Engineer: The target is a replication protein from Bacilli, possibly a single domain of it: MSSLLIDEHPLVVLPSLAKEIGLNEAIMLQQIHFWISKRKHFEDGRYWVYNSYDSWAEQFPFWSKSTIIRILKRLEDRGLIESGNYNRLKIDNTKWYTVNYVKVSELPRKNTPSSQVE

The starting antibody Fv, numbered sequentially along each chain, is: VH: QVHLVQSGAEVKEPGSSVTVSCKASGGTFNDYYFSWVRQAPGQGLEWMGGINPRSGSTTSAQRFQGRVTFTADESTTTVYMDLSSLRSDDTAVYYCAREYSGFPGRSSYLSSEEYGSWGQGTLVTVSS VL: EIVMTQSPATLSLSSGERATLSCRASRSVYWSVAWYQQKPGQAPRLLIYDASKRATGFSARFAGSGSGTEFTLTISSLQSEDSAIYYCQQDYSLPPWTFGQGTKVEIK

Folding the sequences together gives this model.
């Protein structure tokens, strides 16, 4: 029997992260990290992801665009993500995002090993 | 709907260079990462590198660095691979492939075309 | 730098048998594995993406499974048209995307 109730790729919720920064913020931060981990876009010594707010909304159909904007703003205000622009064309305003892993590692939580992904 | 069409087969002398083109139709050109993969006769698939047209950034597999250049032309929706200093062991079929890179749809509902697609391949023969 | 290792190198089976192809990643690629079918003289065709999603145009006889480091392609009832080389590929991390060396499936 599949461990998933329905056939889709799940979003990952890390309970201690969710407790510290909020459920929605933990979901979004983990998703940004997932796309960063694909290492598709390397700029200024770091890996990035880029999306429009519409594309973020497609990944999170249970949130409005305004909710997504607030979540991203809270993550950025906490210094947990950074935004940028590496678009070649000046008229392209698509935002690029990366995770500040130093700031994430400084969050108060138990001494949980990094291999806790299960 | 979405197709990658590559330039025709080429026969080259050792030491020369080759350019393979790959024209994309369908979709928004800057929403895709374009990779080049080659296959020598009777061998497996070898990733060579690629280009992100949105940023203009390129990446090359280490064994091809210094010999390969990737470019993109948005006006013609075409990507190019230039391989120089050709050797007989560069004889291979060269494929372009693309993958949706910046605006994934709902992860549970990506079509196989949105996930990625391949060109028909271009045989490059380097005579000895 | 993620190495994808396929086994077996060749799988010779009778029509109607179940084929099981294995693919192992040198470190976790989560579910970011694709399988390709390649017949002689043709480009690879995407068969499975995201470890378990079947591409359009392939029979339900093809099933992908696994996550992390261990992945399996299963062909539940082997048909003559399934004779091909099958490649697994990680698309979790660039550069480089890496392919397994291939498993050749033959009908005996």
């Amino acid at each position: 029997m599949s461990s998933l109730l329905i056939d889709e790729h799940p979003l990952v919720v890390l309970p201690s992260l969710a407790k510290e920064i909020g459920l929605n913020e933990a979901i979004m931060l983990q998703q940004i990290h997932f796309w960063i981990s694909k290492r598709k876009h390397f700029e200024d010594g770091r890996y990035w992801v880029y999306n429009s707010y519409d594309s973020w909304a497609e990944q999170f159909p249970f949130w409005s665009k305004s909710t997504i904007i607030r979540i991203l703003k809270r993550l950025e205000d906490r210094g947990l993500i950074e935004s940028g622009n590496y678009n070649r064309l000046k008229i392209d305003n698509t935002k690029w995002y990366t995770v500040n892993y130093v700031k994430v590692s400084e969050l108060p939580r138990k001494n949980t090993p990094s291999s806790q992904v299960e | 709907q979405v197709h990658l069409v590559q330039s025709g087969a080429e026969v080259k002398e050792p030491g020369s260079s080759v350019t393979v083109s790959c024209k994309a139709s369908g979709g928004t050109f800057n929403d895709y990462y374009f990779s080049w993969v080659r296959q020598a006769p009777g061998q497996g698939l070898e990733w060579m590198g690629g280009i992100n047209p949105r940023s203009g950034s390129t990446t090359s597999a280490q064994r091809f660095q210094g010999r390969v250049t990737f470019t993109a032309d948005e006006s013609t929706t075409t990507v190019y691979m230039d391989l120089s200093s050709l050797r007989s062991d560069d004889t291979a079929v060269y494929y372009c492939a693309r993958e949706y890179s910046g605006f994934p749809g709902r992860s549970s509902y990506l079509s196989s075309e949105e996930y990625g697609s391949w060109g028909q391949g271009t045989l490059v023969t380097v005579s000895s | 730098e993620i190495v994808m290792t396929q086994s077996p190198a060749t799988l010779s089976l009778s029509s109607g048998e179940r084929a099981t192809l294995s693919c192992r990643a040198s470190r976790s690629v989560y579910w970011s594995v694709a399988w390709y079918q390649q017949k002689p003289g043709q480009a690879p065709r995407l068969l499975i993406y995201d470890a378990s999603k079947r591409a359009t145009g392939f029979s339900a006889r093809f099933a992908g499974s696994g996550s992390g480091t261990e992945f399996t392609l299963t062909i539940s009832s082997l048909q003559s048209e399934d004779s091909a080389i099958y490649y697994c590929q990680q698309d979790y991390s660039l550069p480089p995307w890496t392919f397994g060396q291939g498993t050749k499936v033959e009908i005996k």

Analyst: All structures and binding outcomes here are predictions, with no affinity measurements behind them.

Engineer: The first mutant has leucine in place of VH Tyr33, proline in place of VH Phe103 and tyrosine in place of VH Arg106. Tyr33, in CDR-H1, grazes target Lys40. In CDR-H3, Phe103 lies against target Asn51, Ser52, Ser55 and Thr94, and Arg106 against target Glu58. What happens?

Analyst: Computed binding goes up sharply, making this the current lead. Leu33 rests on target Lys40, Pro103 on target Tyr50 and Asn51, and Tyr106 on target Glu58. VH Asn30 and Asp31 gain hydrogen bonds to target Tyr50, though VL loses some contacts. Leucine may suit the lysine's hydrocarbon stem and proline may stiffen the loop, but their contributions cannot be separated.

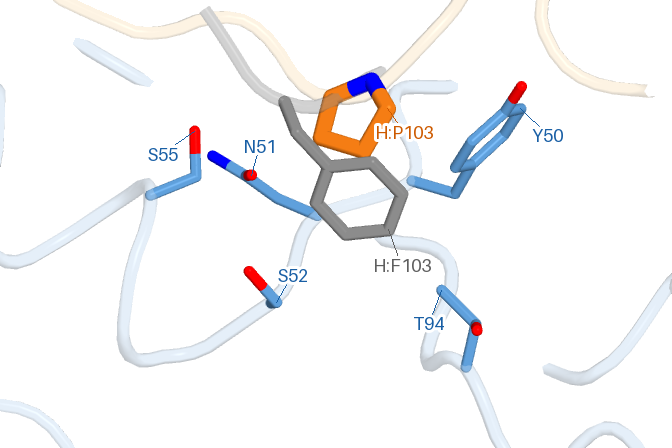
Proline in place of VH Phe103 near target Tyr50, Asn51 and Ser55, with the old side chain gray, the new one orange and the target blue. Dashes in these pictures mark polar contacts in a single prediction; the text follows the consensus of the predictions, so the two can differ.

Engineer: What about tyrosine in place of VH Leu33, leucine in place of VH Ser101 and serine in place of VH Tyr109? Leu33 contacts target Lys40. In CDR-H3, Ser101's backbone hydrogen-bonds to target His41 and Tyr50, while Tyr109 touches target His9, Phe34 and Trp35 and bonds to target Gln31.

Analyst: Predicted affinity decreases steeply, and no reliable binding arrangement emerges. Leucine could crowd the close backbone approach at 101, while serine gives up a broad aromatic surface.

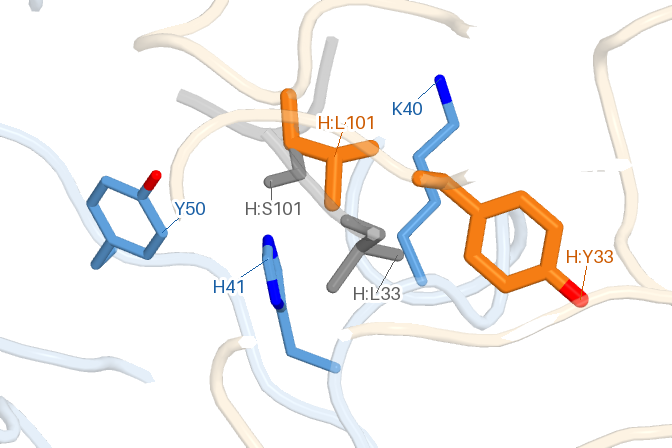
Leucine in place of VH Ser101 and tyrosine in place of VH Leu33, with target Lys40, His41 and Tyr50.

Engineer: And lysine in place of VH Ser57, a CDR-H2 residue hydrogen-bonded to target Glu43?

Analyst: The modelled interaction gets weaker. Lys57 bonds to the backbone of target Phe42 instead, and VH Ser55 also loses its bond to target Glu43. Despite its complementary charge, lysine is probably too long for a spot that a short hydroxyl fits.

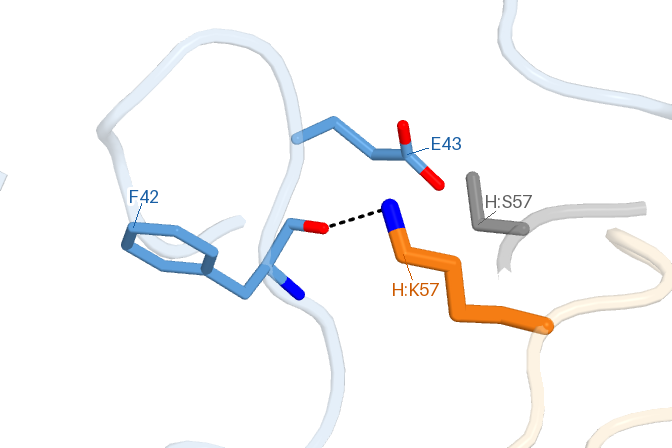
Lysine in place of VH Ser57, beside target Phe42 and Glu43.

Engineer: Take glycine in place of VH Ser101, leucine in place of VH Gly116 and phenylalanine in place of VL Tyr92. Ser101 has its backbone bonds to target His41 and Tyr50, and Gly116 in CDR-H3 has no consistent contact. Tyr92 in CDR-L3 leans on target Arg39 and makes a backbone bond to it.

Analyst: This is expected to be a stronger binder and becomes the current lead. Gly101 keeps only the His41 bond, Phe92 still leans on Arg39, and Leu116 makes no lasting contact. VH Leu33 now reaches target His41, VH Arg54 bonds to target Tyr50, and VH Tyr100's backbone bonds to target Lys40, although VH Pro104 loses its backbone bonds. Glycine may let the loop settle closer, but no mutant tests it alone.

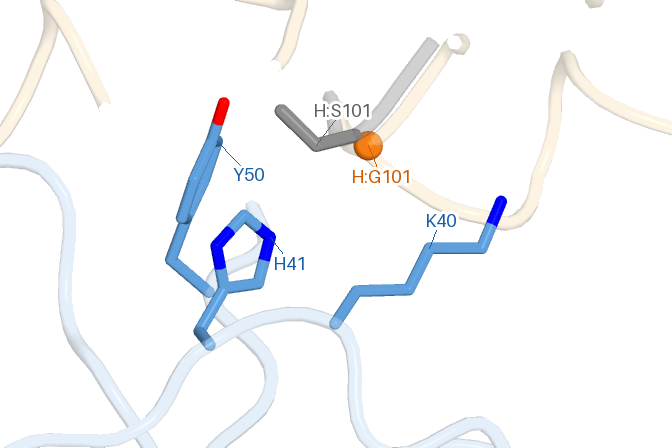
Glycine in place of VH Ser101, with target Lys40, His41 and Tyr50.

Engineer: Suppose we put lysine in place of VH Leu33, tyrosine in place of VH Ser55 and serine in place of VH Tyr106? Leu33 covers target Lys40 and His41. Ser55 in CDR-H2 bonds to target Glu43 and touches target Tyr86 and Trp96. Tyr106 lies along target Ser55 and Glu58.

Analyst: Computed binding goes down sharply, with no dependable model of the complex. Charge repulsion from target Lys40, crowding at VH 55 and lost packing at VH 106 are all plausible causes.

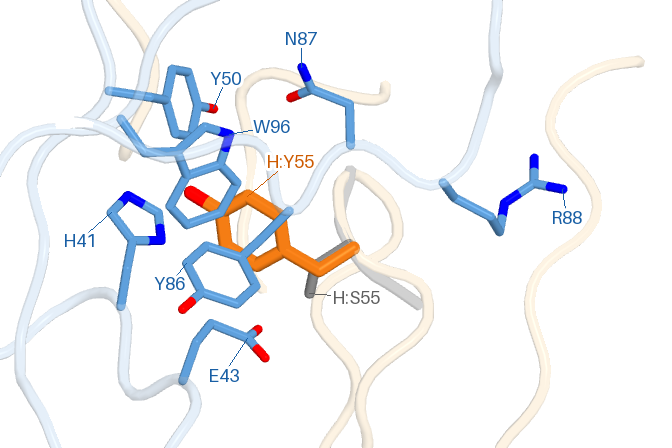
Tyrosine in place of VH Ser55, overlaid on the earlier design's pose near target Glu43, Tyr86 and Trp96.

Engineer: How about tyrosine in place of VH Leu33, glycine in place of VH Pro103 and arginine in place of VH Tyr106? The current residues rest, respectively, on target Lys40 and His41, on target Tyr50, and on target Ser55 and Glu58.

Analyst: That is expected to be a much weaker binder. All three replacements only brush the target, and VH Tyr115 loses its bond to target Lys40. Arginine forms no salt bridge with Glu58, suggesting that snug packing matters more here than charge, though the mutations act together.

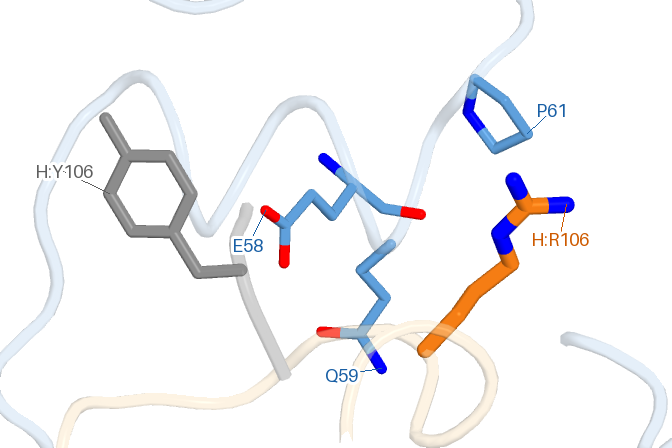
Arginine in place of VH Tyr106 near target Glu58, Gln59 and Pro61, with the old binder overlaid on the new pose.

Engineer: What does isoleucine in place of VH Leu33 do by itself, given leucine's contact with target Lys40 and His41?

Analyst: Predicted affinity is essentially unchanged, and the current lead keeps leucine. Isoleucine touches the same residues, so either medium-sized aliphatic side chain seems to fit.

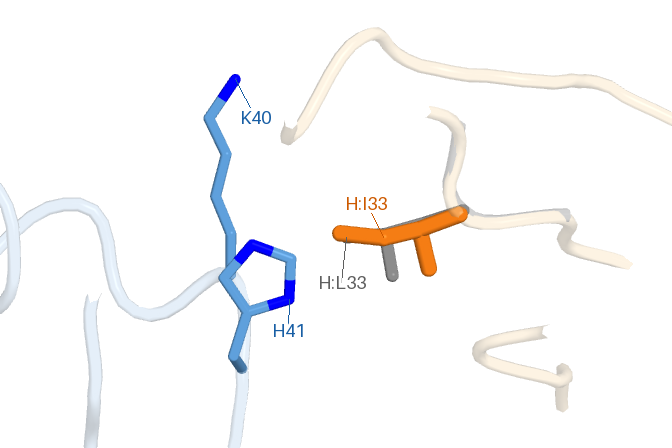
Isoleucine in place of VH Leu33, beside target Lys40 and His41.

Engineer: Consider arginine in place of VH Pro53, tyrosine in place of VH Ser55 and tryptophan in place of VL Phe92. Pro53 in CDR-H2 skims target Arg88, Ser55 sits among target Glu43, Tyr86 and Trp96, and Phe92 meets target Arg39.

Analyst: The modelled interaction gets far weaker, and the antibody has no convincing placement. Every mutation adds bulk, and Arg53 may repel target Arg88. Both mutants with VH Tyr55 fare badly, hinting at limited room without proving it.

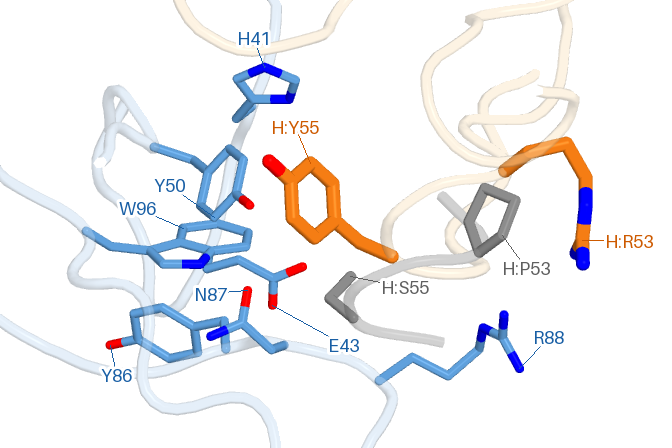
Tyrosine in place of VH Ser55 and arginine in place of VH Pro53, with target Glu43, Tyr86, Arg88 and Trp96.

Engineer: And asparagine in place of VH Arg54? This CDR-H2 arginine forms a salt bridge with target Asp92, bonds to target Tyr50 and Thr94, lies against target Tyr50 and Trp96, and pairs backbones with target Arg88.

Analyst: Predicted affinity decreases. Asn54 keeps the backbone pairing and Tyr50 packing and adds a bond to target Asn87, but loses the rest. A short, neutral amide apparently cannot replace arginine's reach and charge.

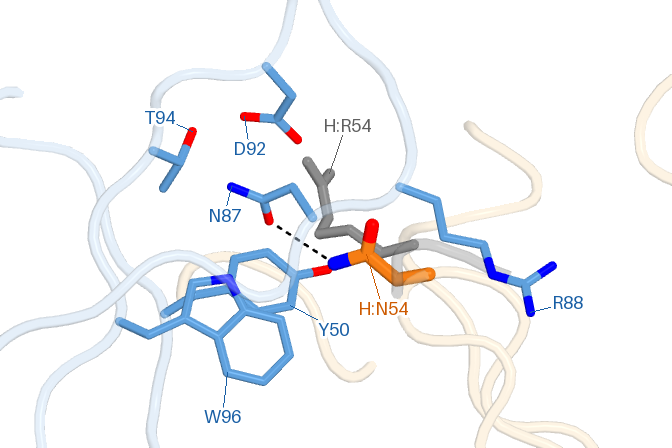
Asparagine in place of VH Arg54, among target Tyr50, Asn87, Arg88, Asp92, Thr94 and Trp96.

Engineer: What follows from isoleucine in place of VH Leu33, phenylalanine in place of VH Gly105 and alanine in place of VH Tyr115? Leu33 touches target Lys40 and His41. In CDR-H3, Gly105's backbone bonds to target Ser55, and Tyr115 bonds to target Lys40.

Analyst: Computed binding goes down a long way, leaving the complex uncertain. Since isoleucine alone is neutral, suspicion falls on a ring crowding the target's helix at Ser55, the lost tyrosine bond, or both.

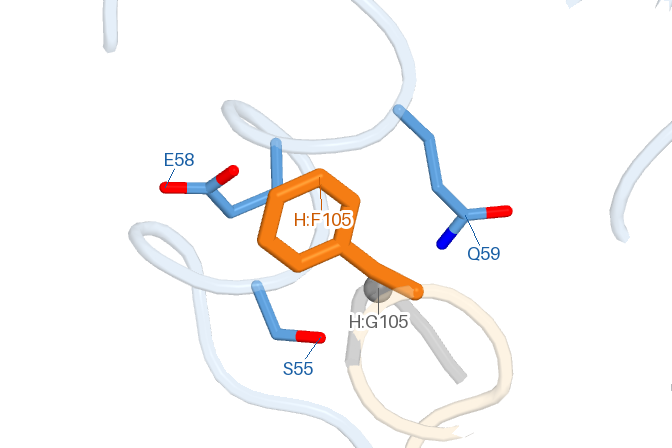
Phenylalanine in place of VH Gly105, overlaid on the earlier design's pose near target Ser55, Glu58 and Gln59.

Engineer: Then lysine in place of VH Arg54, threonine in place of VH Ser55 and aspartate in place of VH Gly101? Arg54 holds its network around target Asp92, Ser55 bonds to target Glu43, and Gly101's backbone bonds to target His41.

Analyst: A far weaker binder is expected, with no trustworthy docking. Lysine lacks arginine's flat hydrogen-bonding group, threonine adds a branch, and aspartate may bury a charge. Any of these could be responsible.

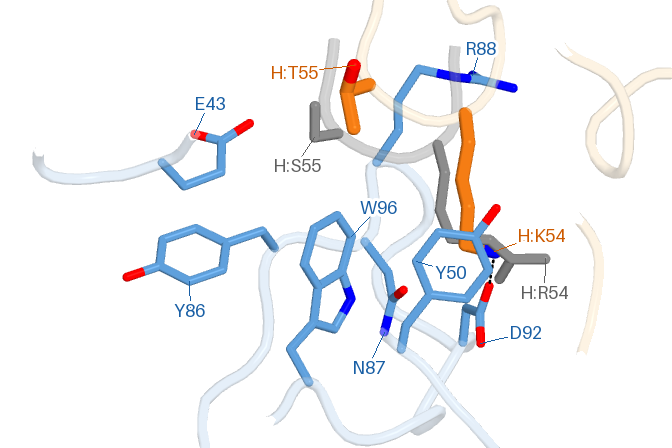
Lysine in place of VH Arg54 and threonine in place of VH Ser55, with target Glu43, Tyr50, Asp92 and Trp96.

Engineer: Take isoleucine in place of VH Leu33, leucine in place of VH Gly56 and isoleucine in place of VH Pro104. Leu33 contacts target Lys40 and His41, Gly56 in CDR-H2 grazes target Arg88, and Pro104 in CDR-H3 nestles against target Trp35, Val49 and Asn51.

Analyst: The modelled interaction gets much weaker. Yet Leu56 now rests on Arg88, and Ile104 extends to target Trp56 and Gln59. Ile33 loses Lys40, VH Ser55 loses target Trp96, and VH Gly105 loses its bond. The contacts hardly explain so large a drop; replacing glycine and proline may strain the loops.

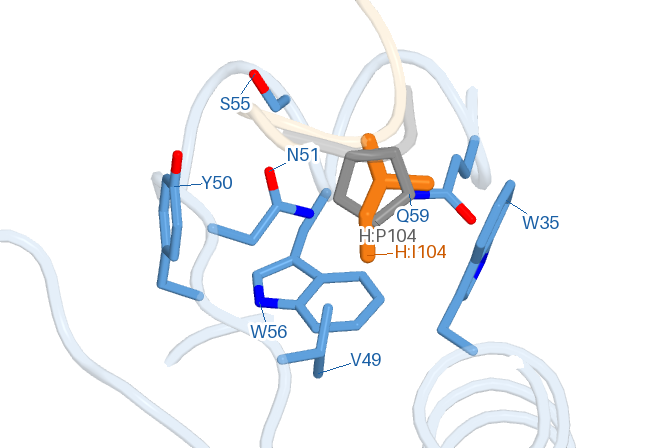
Isoleucine in place of VH Pro104, with target Trp35, Val49, Asn51, Trp56 and Gln59.

Engineer: What about glycine in place of VH Ser57, tyrosine in place of VL Ser93 and phenylalanine in place of VL Leu94? Ser57 bonds to target Glu43. In CDR-L3, Ser93 has no regular contact and Leu94 touches target Phe42.

Analyst: Computed binding goes down. Tyr93 gains contact with target Arg39, and Phe94 trades the Phe42 packing for a backbone bond to target Tyr47. Gly57 scarcely reaches Glu43, so the missing hydroxyl may again contribute.

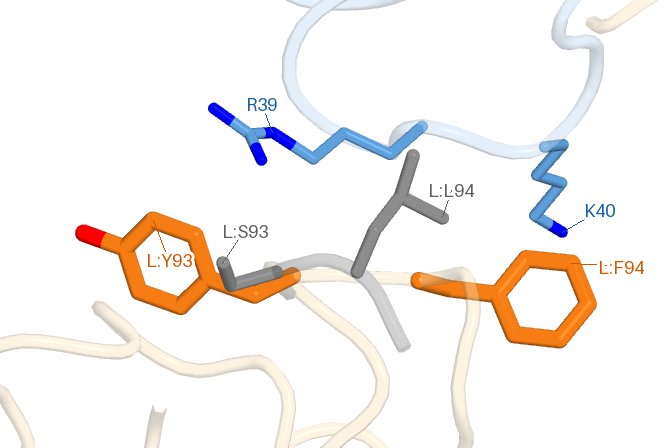
Phenylalanine in place of VL Leu94 and tyrosine in place of VL Ser93 near target Arg39 and Lys40, with the old binder overlaid on the new pose.

Engineer: How do asparagine in place of VH Ser57, aspartate in place of VH Tyr100 and histidine in place of VH Gly105 fare? Ser57 bonds to target Glu43, while the CDR-H3 backbones of Tyr100 and Gly105 bond to target Lys40 and Ser55, respectively.

Analyst: Predicted affinity decreases greatly. All those bonds disappear: Asn57 merely touches Glu43 and bonds to target Phe42's backbone, while Asp100 and His105 make only glancing contact. The loop probably shifts, since VH Tyr106 also leaves target Ser55.

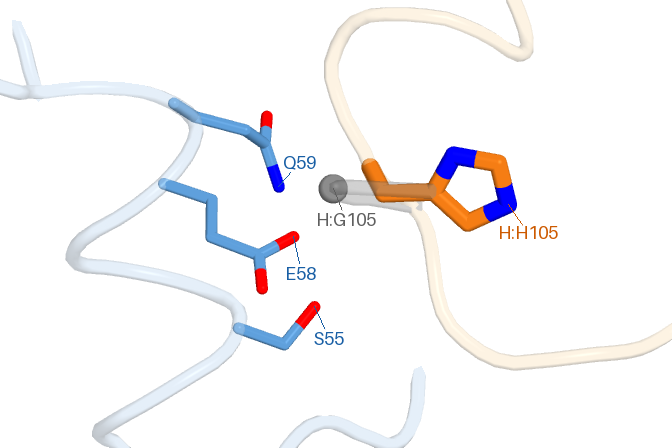
Histidine in place of VH Gly105, near target Ser55, Glu58 and Gln59.

Engineer: And threonine in place of VH Pro53, which only skims target Arg88?

Analyst: The modelled interaction gets stronger, so this becomes the current lead. Thr53 also just skims Arg88, and VH Arg54 loses its bond to target Tyr50. Contacts do not explain the gain; CDR-H2 may simply be more relaxed.

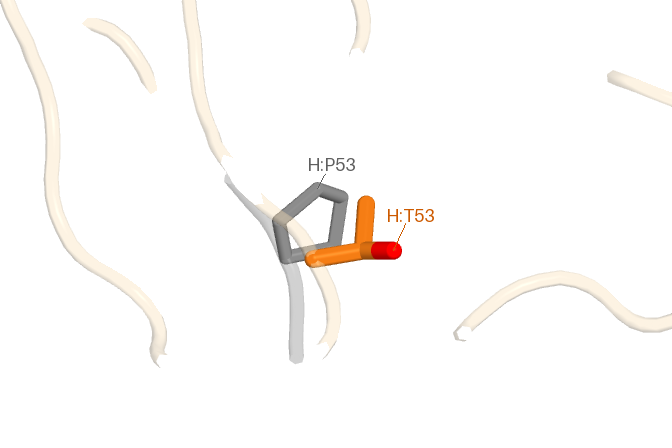
Threonine in place of VH Pro53, with no target residue near enough to draw.

Engineer: Which design is best overall?

Analyst: That one, expected to be a much stronger binder than the start, with a confidently modelled interface. It carries VH Leu33, Thr53, Gly101, Pro103, Tyr106 and Leu116, plus VL Phe92: VH: QVHLVQSGAEVKEPGSSVTVSCKASGGTFNDYLFSWVRQAPGQGLEWMGGINTRSGSTTSAQRFQGRVTFTADESTTTVYMDLSSLRSDDTAVYYCAREYGGPPGYSSYLSSEEYLSWGQGTLVTVSS VL: EIVMTQSPATLSLSSGERATLSCRASRSVYWSVAWYQQKPGQAPRLLIYDASKRATGFSARFAGSGSGTEFTLTISSLQSEDSAIYYCQQDFSLPPWTFGQGTKVEIK

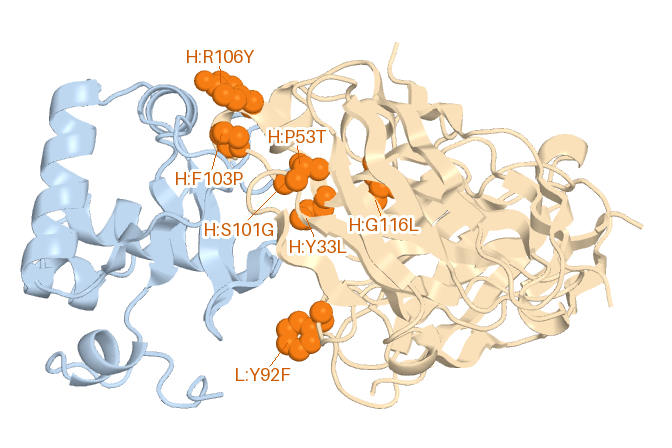
The whole final complex, target pale blue and binder pale orange, with side chains that differ from the start as orange spheres.

Engineer: So what does this target want from a binder?

Analyst: The predictions favor an interface carried mainly by VH. Single mutations support arginine at VH 54, reaching target Asp92, Thr94 and Trp96; serine at VH 57, bonding to target Glu43; leucine or isoleucine at VH 33, against target Lys40 and His41; and threonine over proline at VH 53.

With less certainty, they favor a small hydroxyl at VH 55, glycines at VH 101 and 105 for close backbone bonds, prolines at VH 103 and 104 against the target's strand around Tyr50, and tyrosine at VH 106 beside target Glu58. VH Glu99, Tyr100 and Tyr115 hold target Lys40, while VL Asp50, Phe92 and Leu94 meet target Lys38, Arg39 and Phe42. They argue against bulk at VH 55, 101 and 105, positive charge near target Lys40 or Arg88, and giving up a well-fitted contact just to introduce an opposite charge.